Editing an antibody against a YdeI/OmpD-associated protein

The target is a bacterial YdeI/OmpD-associated family protein: MTDLGDNLAVWHGASESVEGVPAIRAEHVQAWRDWLSANSYTVPEIWLIIHDRGAGTPSVGFHDAIEHALCFGWVDSRAVRRDHDSVYVAFAPRHPSTVWGPASRRRAERMIEAGLMRPPGQHLIDQARAAGTWEAPKDARARS

The starting antibody Fv, with heavy (HC) and light (LC) chains each numbered sequentially: VH: QVQLKESGPGLVAPSQSLSITCTVSGFSLTNYIVNWVRQPPGKGLEWLGMIFPDGSTYYNSALKSRLSISKDNSKSQVFLKMNSLHTDDTARYYCAREQDLTFKYWGQGTTLTVSS VL: DIQMTQSPASLSASVGETVTITCRASGNVFFLFAWYQQKQGKSPQLLVYYTKRLADGVPSRFSGSGSGTQYSLKINSLQPEDFGSYYCQHTLRLPLTFGGGTKLEIK

All structures and binding effects here are predicted by computer rather than measured.

Q: Is LC F30Y/L32F/T91S likely to hurt the interaction with the target?

A: No, it is predicted to help, and the variant becomes the parent sequence. LC Y30 still rests against target R53 and adds a hydrogen bond to the backbone of target G54. The larger LC F32 reaches target V87 as well as F62, while LC S91 keeps the backbone hydrogen bond to target R81. The added bond and fuller packing may share the credit.

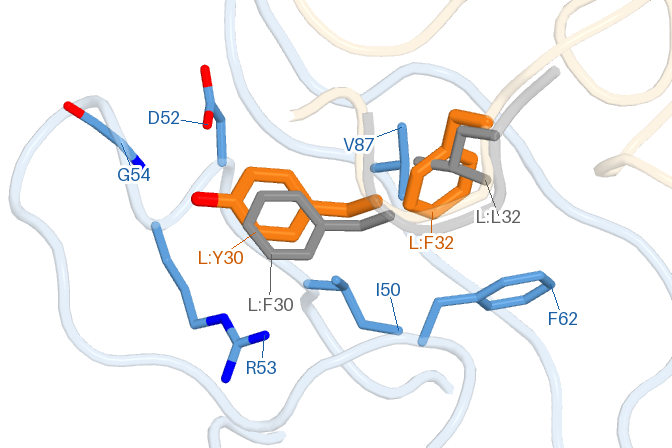
LC F30Y/L32F near target R53, G54, F62 and V87, with old side chains gray, new ones orange and target residues blue. Throughout, dashed lines are the polar contacts of just the one model drawn; the text counts only contacts that most of the models share.

Q: Is the LC F31I/Y49E/R53S/L92H variant predicted to be the better binder?

A: No, it is predicted to be far worse, with no reliable bound structure. In the parent sequence, LC R53 forms a salt bridge with target D76, LC F31 lies against target H63, and LC L92 against target D52, S86 and V87. Serine cannot supply that charge, and the other edits may disturb the packing.

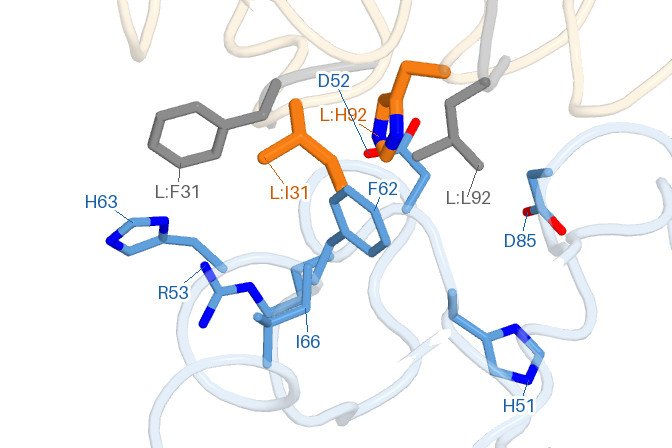
LC L92H/F31I overlaid on the parent structure near target D52, F62 and H63.

Q: What's the binding outcome of HC F52L with LC Y49W/R53K/L94I?

A: A large predicted reduction. These edits look conservative, but HC F52 covers target R81 to D83, and LC L94 contacts target R81 and H84. Losing a flat ring or moving a side-chain branch could spoil that fit, though the new contacts are too uncertain to tell.

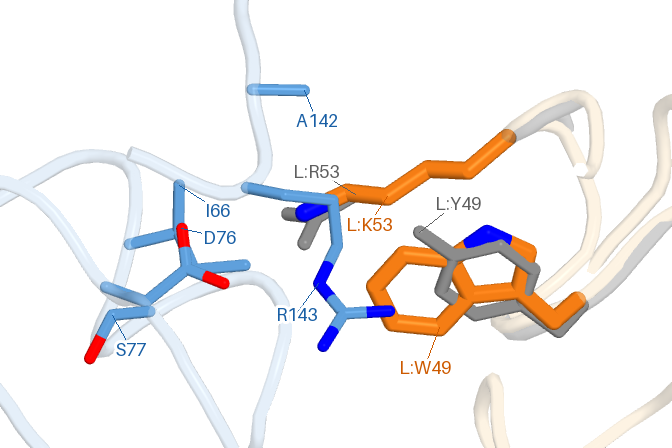
LC R53K/Y49W overlaid on the parent structure near target D76 and R143.

Q: Does HC M50E/F52Y with LC Y30V/S91R help or hurt?

A: It hurts badly in the prediction, leaving no convincing complex. HC M50, HC F52 and LC S91 all meet target R81 in the parent sequence. Glutamate might seem a good partner for that arginine, but two new charges may be hard to bury there, especially when one is another arginine.

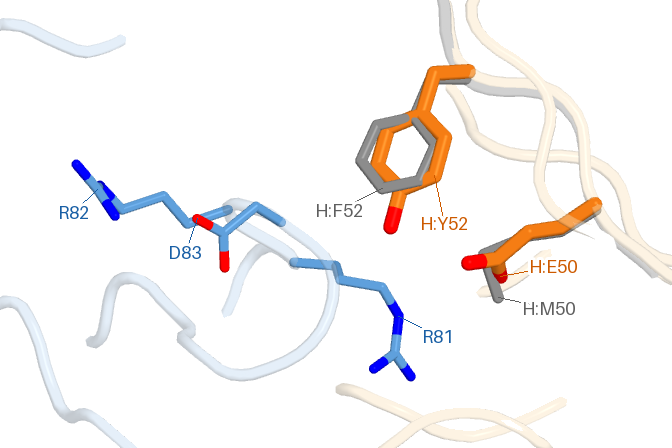
HC F52Y/M50E overlaid on the parent structure near target R81, R82 and D83.

Q: Is HC Y58I with LC R53F/L94Q likely to hurt the interaction?

A: Yes, it is expected to hurt a great deal. The variant cannot be placed reliably, so the old contacts are the only clues. HC Y58 and LC L94 both lean on target H84, which a smaller and a more polar replacement may cover less well. LC R53F also removes the charge paired with target D76.

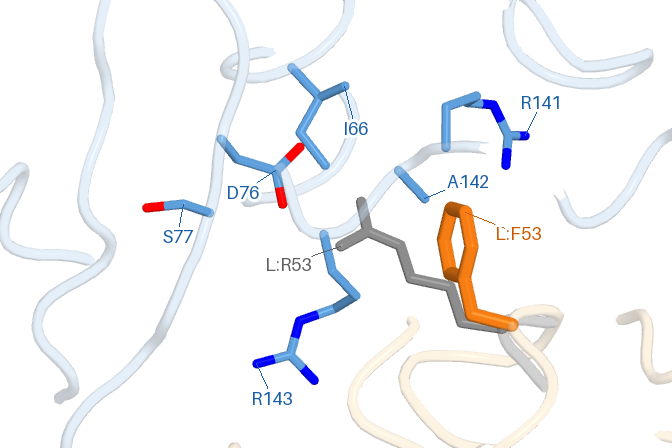
LC R53F overlaid on the parent structure near target D76, S77 and R143.

Q: Is HC L101F with LC Y50I/R93K/L96F predicted to bind better?

A: No, far worse, and its position on the target is uncertain. HC L101 fits against target A79, R81 and V87, and LC L96 grazes target R81, so two phenylalanines may crowd this strand. LC Y50I also takes a ring away from target F62.

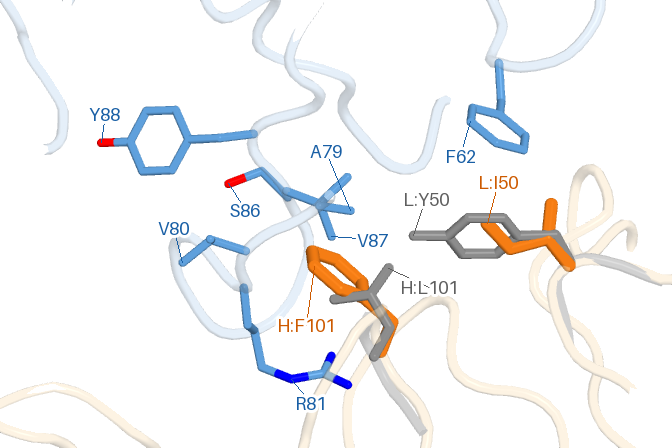
HC L101F and LC Y50I overlaid on the parent structure near target F62, A79, R81 and V87.

Q: What's the binding outcome of HC S56R/D100E with LC L92W/R93K?

A: A predicted improvement, and all four edits join the parent sequence. HC S56 has no steady contact, whereas the longer arginine hydrogen-bonds to the backbone of target R82. LC W92 packs against target H51, D52 and V87 and hydrogen-bonds to D52, though the leucine's backbone bond to target R81 goes. LC K93 preserves the salt bridge to target D52.

There are trades as well. HC D100E exchanges a bond to the backbone of target A79 for contact with target R78, and LC Y30 lets go of target R53 and G54. Meanwhile, LC Y50 gains a hydrogen bond to target D76, and LC R53 one to the backbone of target S77. No single edit can claim the gain.

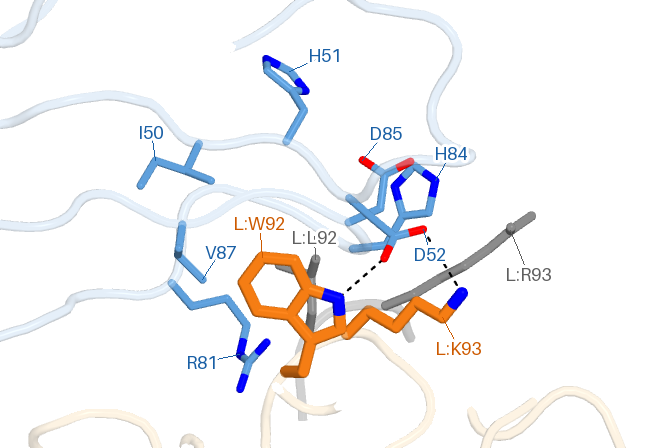
LC L92W/R93K near target H51, D52, D85 and V87.

Q: Does HC Q99L with LC F31Y/F33L/Y50F help or hurt?

A: It helps predicted binding, and these edits are carried forward too. LC F50 loses the tyrosine's bond to target D76 but stays on target F62, and LC Y31 keeps its predecessor's contacts with target F62 and H63. LC Y30 and W92 now also reach target F62, suggesting a tighter aromatic cluster. HC 99 and LC 33 have no steady target contact before or after, so any contribution from them is probably indirect.

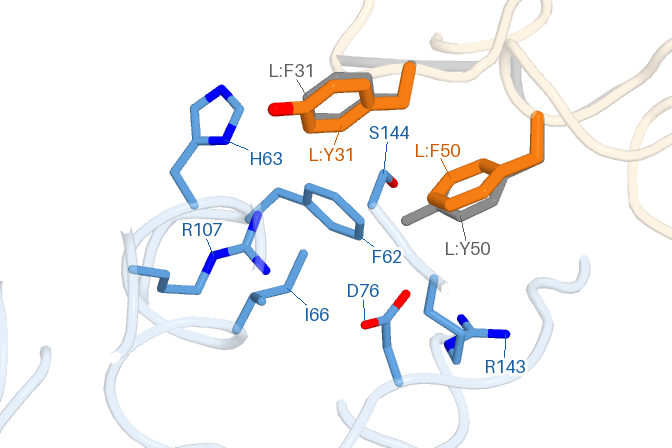
LC Y50F/F31Y near target F62, H63 and D76.

Q: Is HC F52L with LC Y30R/R53E/S91T likely to hurt the interaction?

A: Yes, it is predicted to hurt. HC L52 only brushes target R82, where phenylalanine covers both R81 and R82. LC R30 keeps contact with target F62 but sits near the like charge of target R53, and LC E53 loses the bond to target S77. Any of these could be costly. LC T91 retains the backbone bond to target R81.

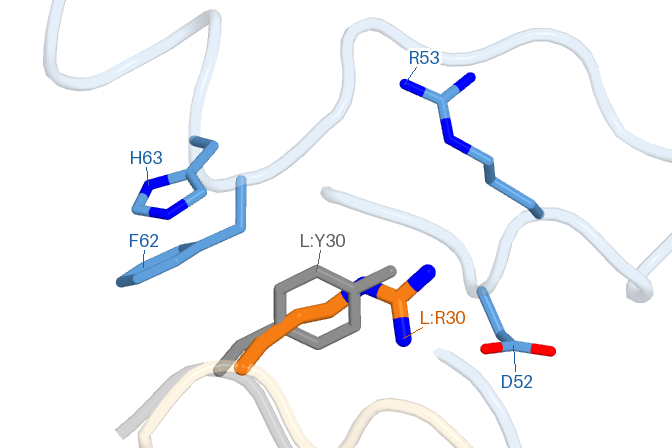
LC Y30R near target D52, R53, F62 and H63.

Q: Is HC E100K with LC F32L/K93Y predicted to be the better binder?

A: No, it is predicted to be much worse, with no dependable arrangement on the target. LC K93Y removes the charge that pairs with target D52, and LC F32L removes a ring from target F62 and A79. HC E100K puts a positive charge where the parent sequence touches target R78, which may add repulsion.

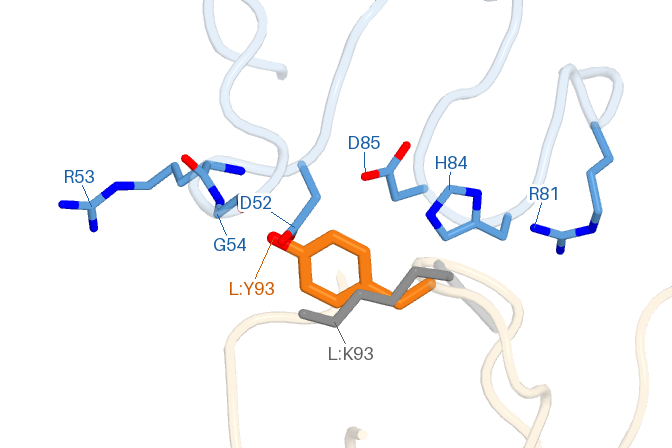
LC K93Y overlaid on the parent structure near target D52 and D85.

Q: What's the binding outcome of HC Y58H/E98D with LC R53F/L94R?

A: A steep predicted reduction, and the new contacts cannot be trusted. HC E98 forms a salt bridge with target R81 that aspartate may be too short to keep. LC L94R could bring a positive charge against that same arginine, while the other edits alter the partners of target D83, H84 and S77.

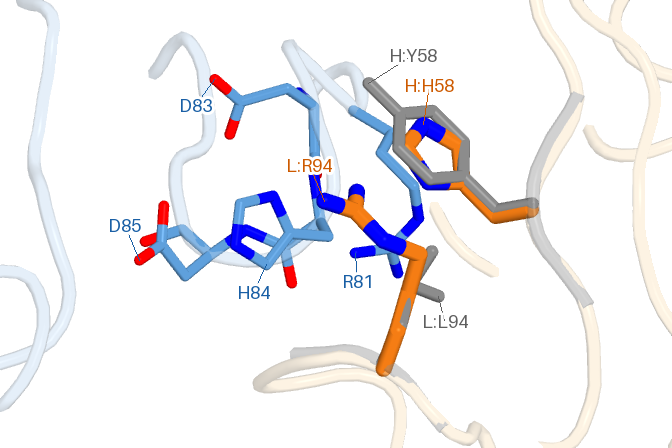
LC L94R and HC Y58H overlaid on the parent structure near target R81, D83 and H84.

Q: Does LC Y30K/F32A/F50I/R53M help or hurt?

A: It hurts modelled binding severely. The rings at LC 30, 32 and 50 all pack against target F62 in the parent sequence. Now LC K30 only skims it, and LC A32 and I50 make no steady contact. LC M53 also drops the bond to target S77. Dismantling the aromatic cluster is a plausible cause.

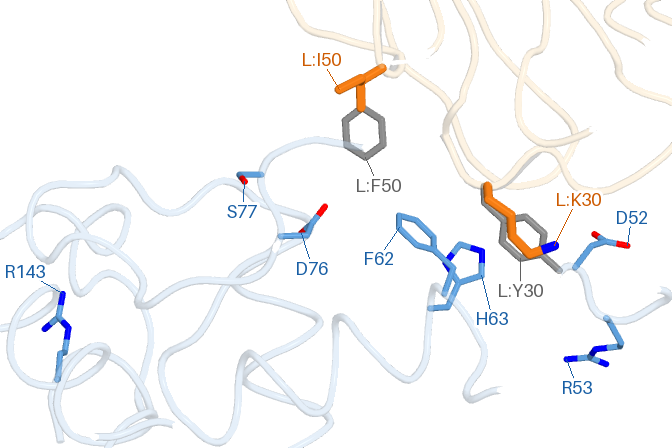
LC Y30K/F50I near target D52, F62 and H63.

Q: Is HC E100Y/L101P with LC K52Y likely to hurt the interaction?

A: Yes, the predicted loss is large, and no clear binding mode emerges. HC E100 and L101 lie along target R78 to R81, while LC K52 has no steady contact. Proline restricts the backbone and lacks leucine's reach, so it may distort this HC loop.

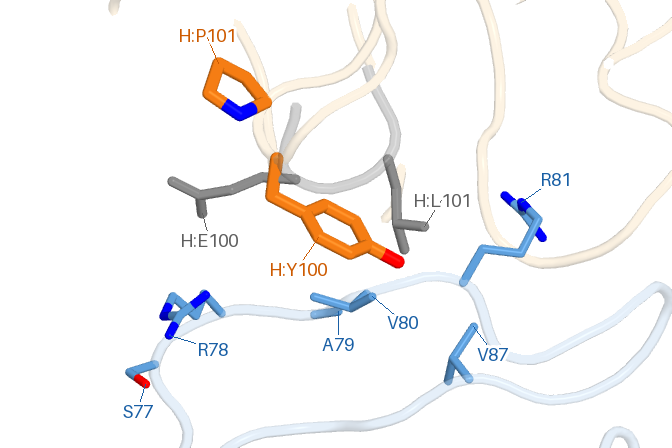
HC L101P/E100Y overlaid on the parent structure near target R78, A79, V80 and R81.

Q: Is HC Y58R with LC N28S/Y30R predicted to bind better?

A: No, it is predicted to be worse, despite new salt bridges from HC R58 and R56 to target D83 and from LC R30 to target D52. The tyrosines' packing against target H84 and H63 disappears, as do LC N28's faint touch on target H63 and the bridge from HC E98 to target R81. The new charge pairs apparently do not repay those losses.

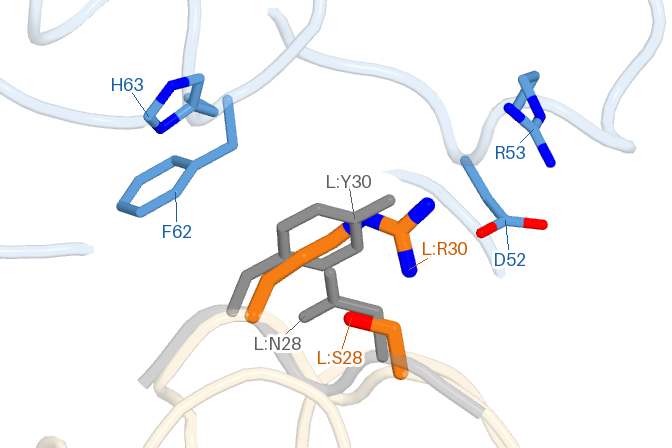
LC Y30R/N28S near target D52, F62 and H63.

Q: What's the binding outcome of HC R56N/E98D with LC Y31H/F32I?

A: A large computed reduction. Both HC side chains get shorter and lose their partners, the backbone of target R82 and the charge of target R81, which suggests that reach matters. LC H31 only grazes target H63 and I66, where tyrosine packs against target F62 and H63. LC I32 keeps target F62 but loses A79.

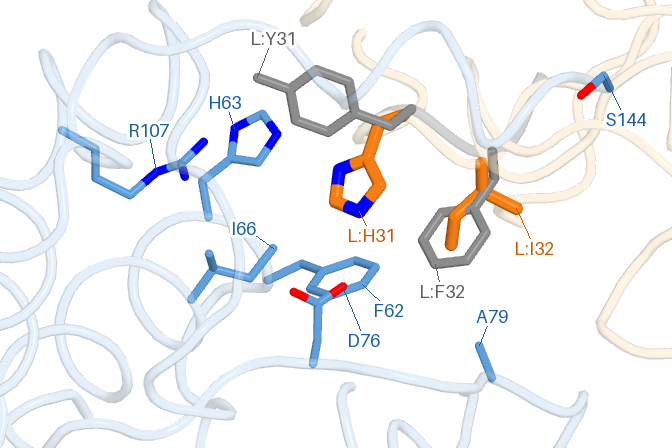
LC Y31H/F32I near target F62, H63, I66 and A79.

Q: Does LC N28D/Y30R/S91N help or hurt?

A: Neither: predicted binding is about the same, and the parent sequence stays. LC D28 turns a faint contact with target H63 into a hydrogen bond. LC R30 bridges to target D52 while keeping the tyrosine's contacts with target F62 and H63, and LC N91 retains the backbone bond to target R81. The contacts do not explain why the added bonds bring no gain.

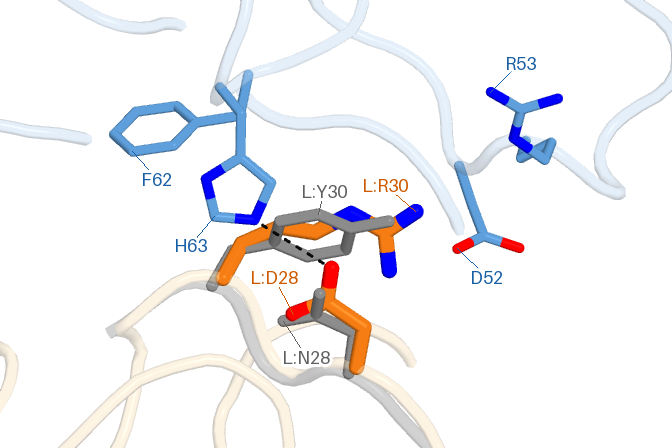
LC Y30R/N28D near target D52, F62 and H63.

The best design, predicted to bind far better than the start, carries HC S56R/Q99L/D100E and LC F30Y/F31Y/L32F/F33L/Y50F/T91S/L92W/R93K: VH: QVQLKESGPGLVAPSQSLSITCTVSGFSLTNYIVNWVRQPPGKGLEWLGMIFPDGRTYYNSALKSRLSISKDNSKSQVFLKMNSLHTDDTARYYCARELELTFKYWGQGTTLTVSS VL: DIQMTQSPASLSASVGETVTITCRASGNVYYFLAWYQQKQGKSPQLLVYFTKRLADGVPSRFSGSGSGTQYSLKINSLQPEDFGSYYCQHSWKLPLTFGGGTKLEIK

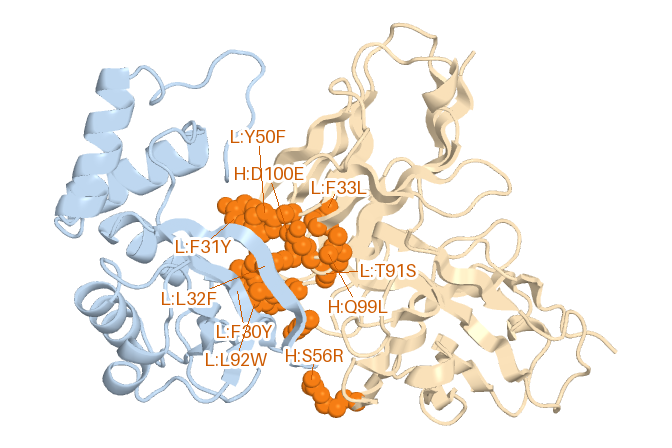
The final complex, with the target pale blue, the binder pale orange and side chains that differ from the start as orange spheres.

Because the edits come in groups, what this target wants at each position is an inference. The predictions favor an aromatic cluster around target F62 and H63, built from LC Y30, Y31, F32, F50 and W92. At target R81 they favor a full-length glutamate at HC 98, with nonpolar packing from HC M50, F52 and L101 and LC L94. LC 91 bonds to that arginine through its backbone, which serine, threonine and asparagine all manage.

Around these two centers, the predictions favor a positive side chain at LC 93 for target D52, tyrosine at HC 58 against target D83 and H84, and arginines at HC 56 and LC 53 that reach the target backbone. They disfavor stripping rings from around target F62, shortening HC E98, replacing LC R53, and putting extra bulk, positive charge or proline beside target R81. New salt bridges bring no predicted advantage when they come at the cost of established contacts.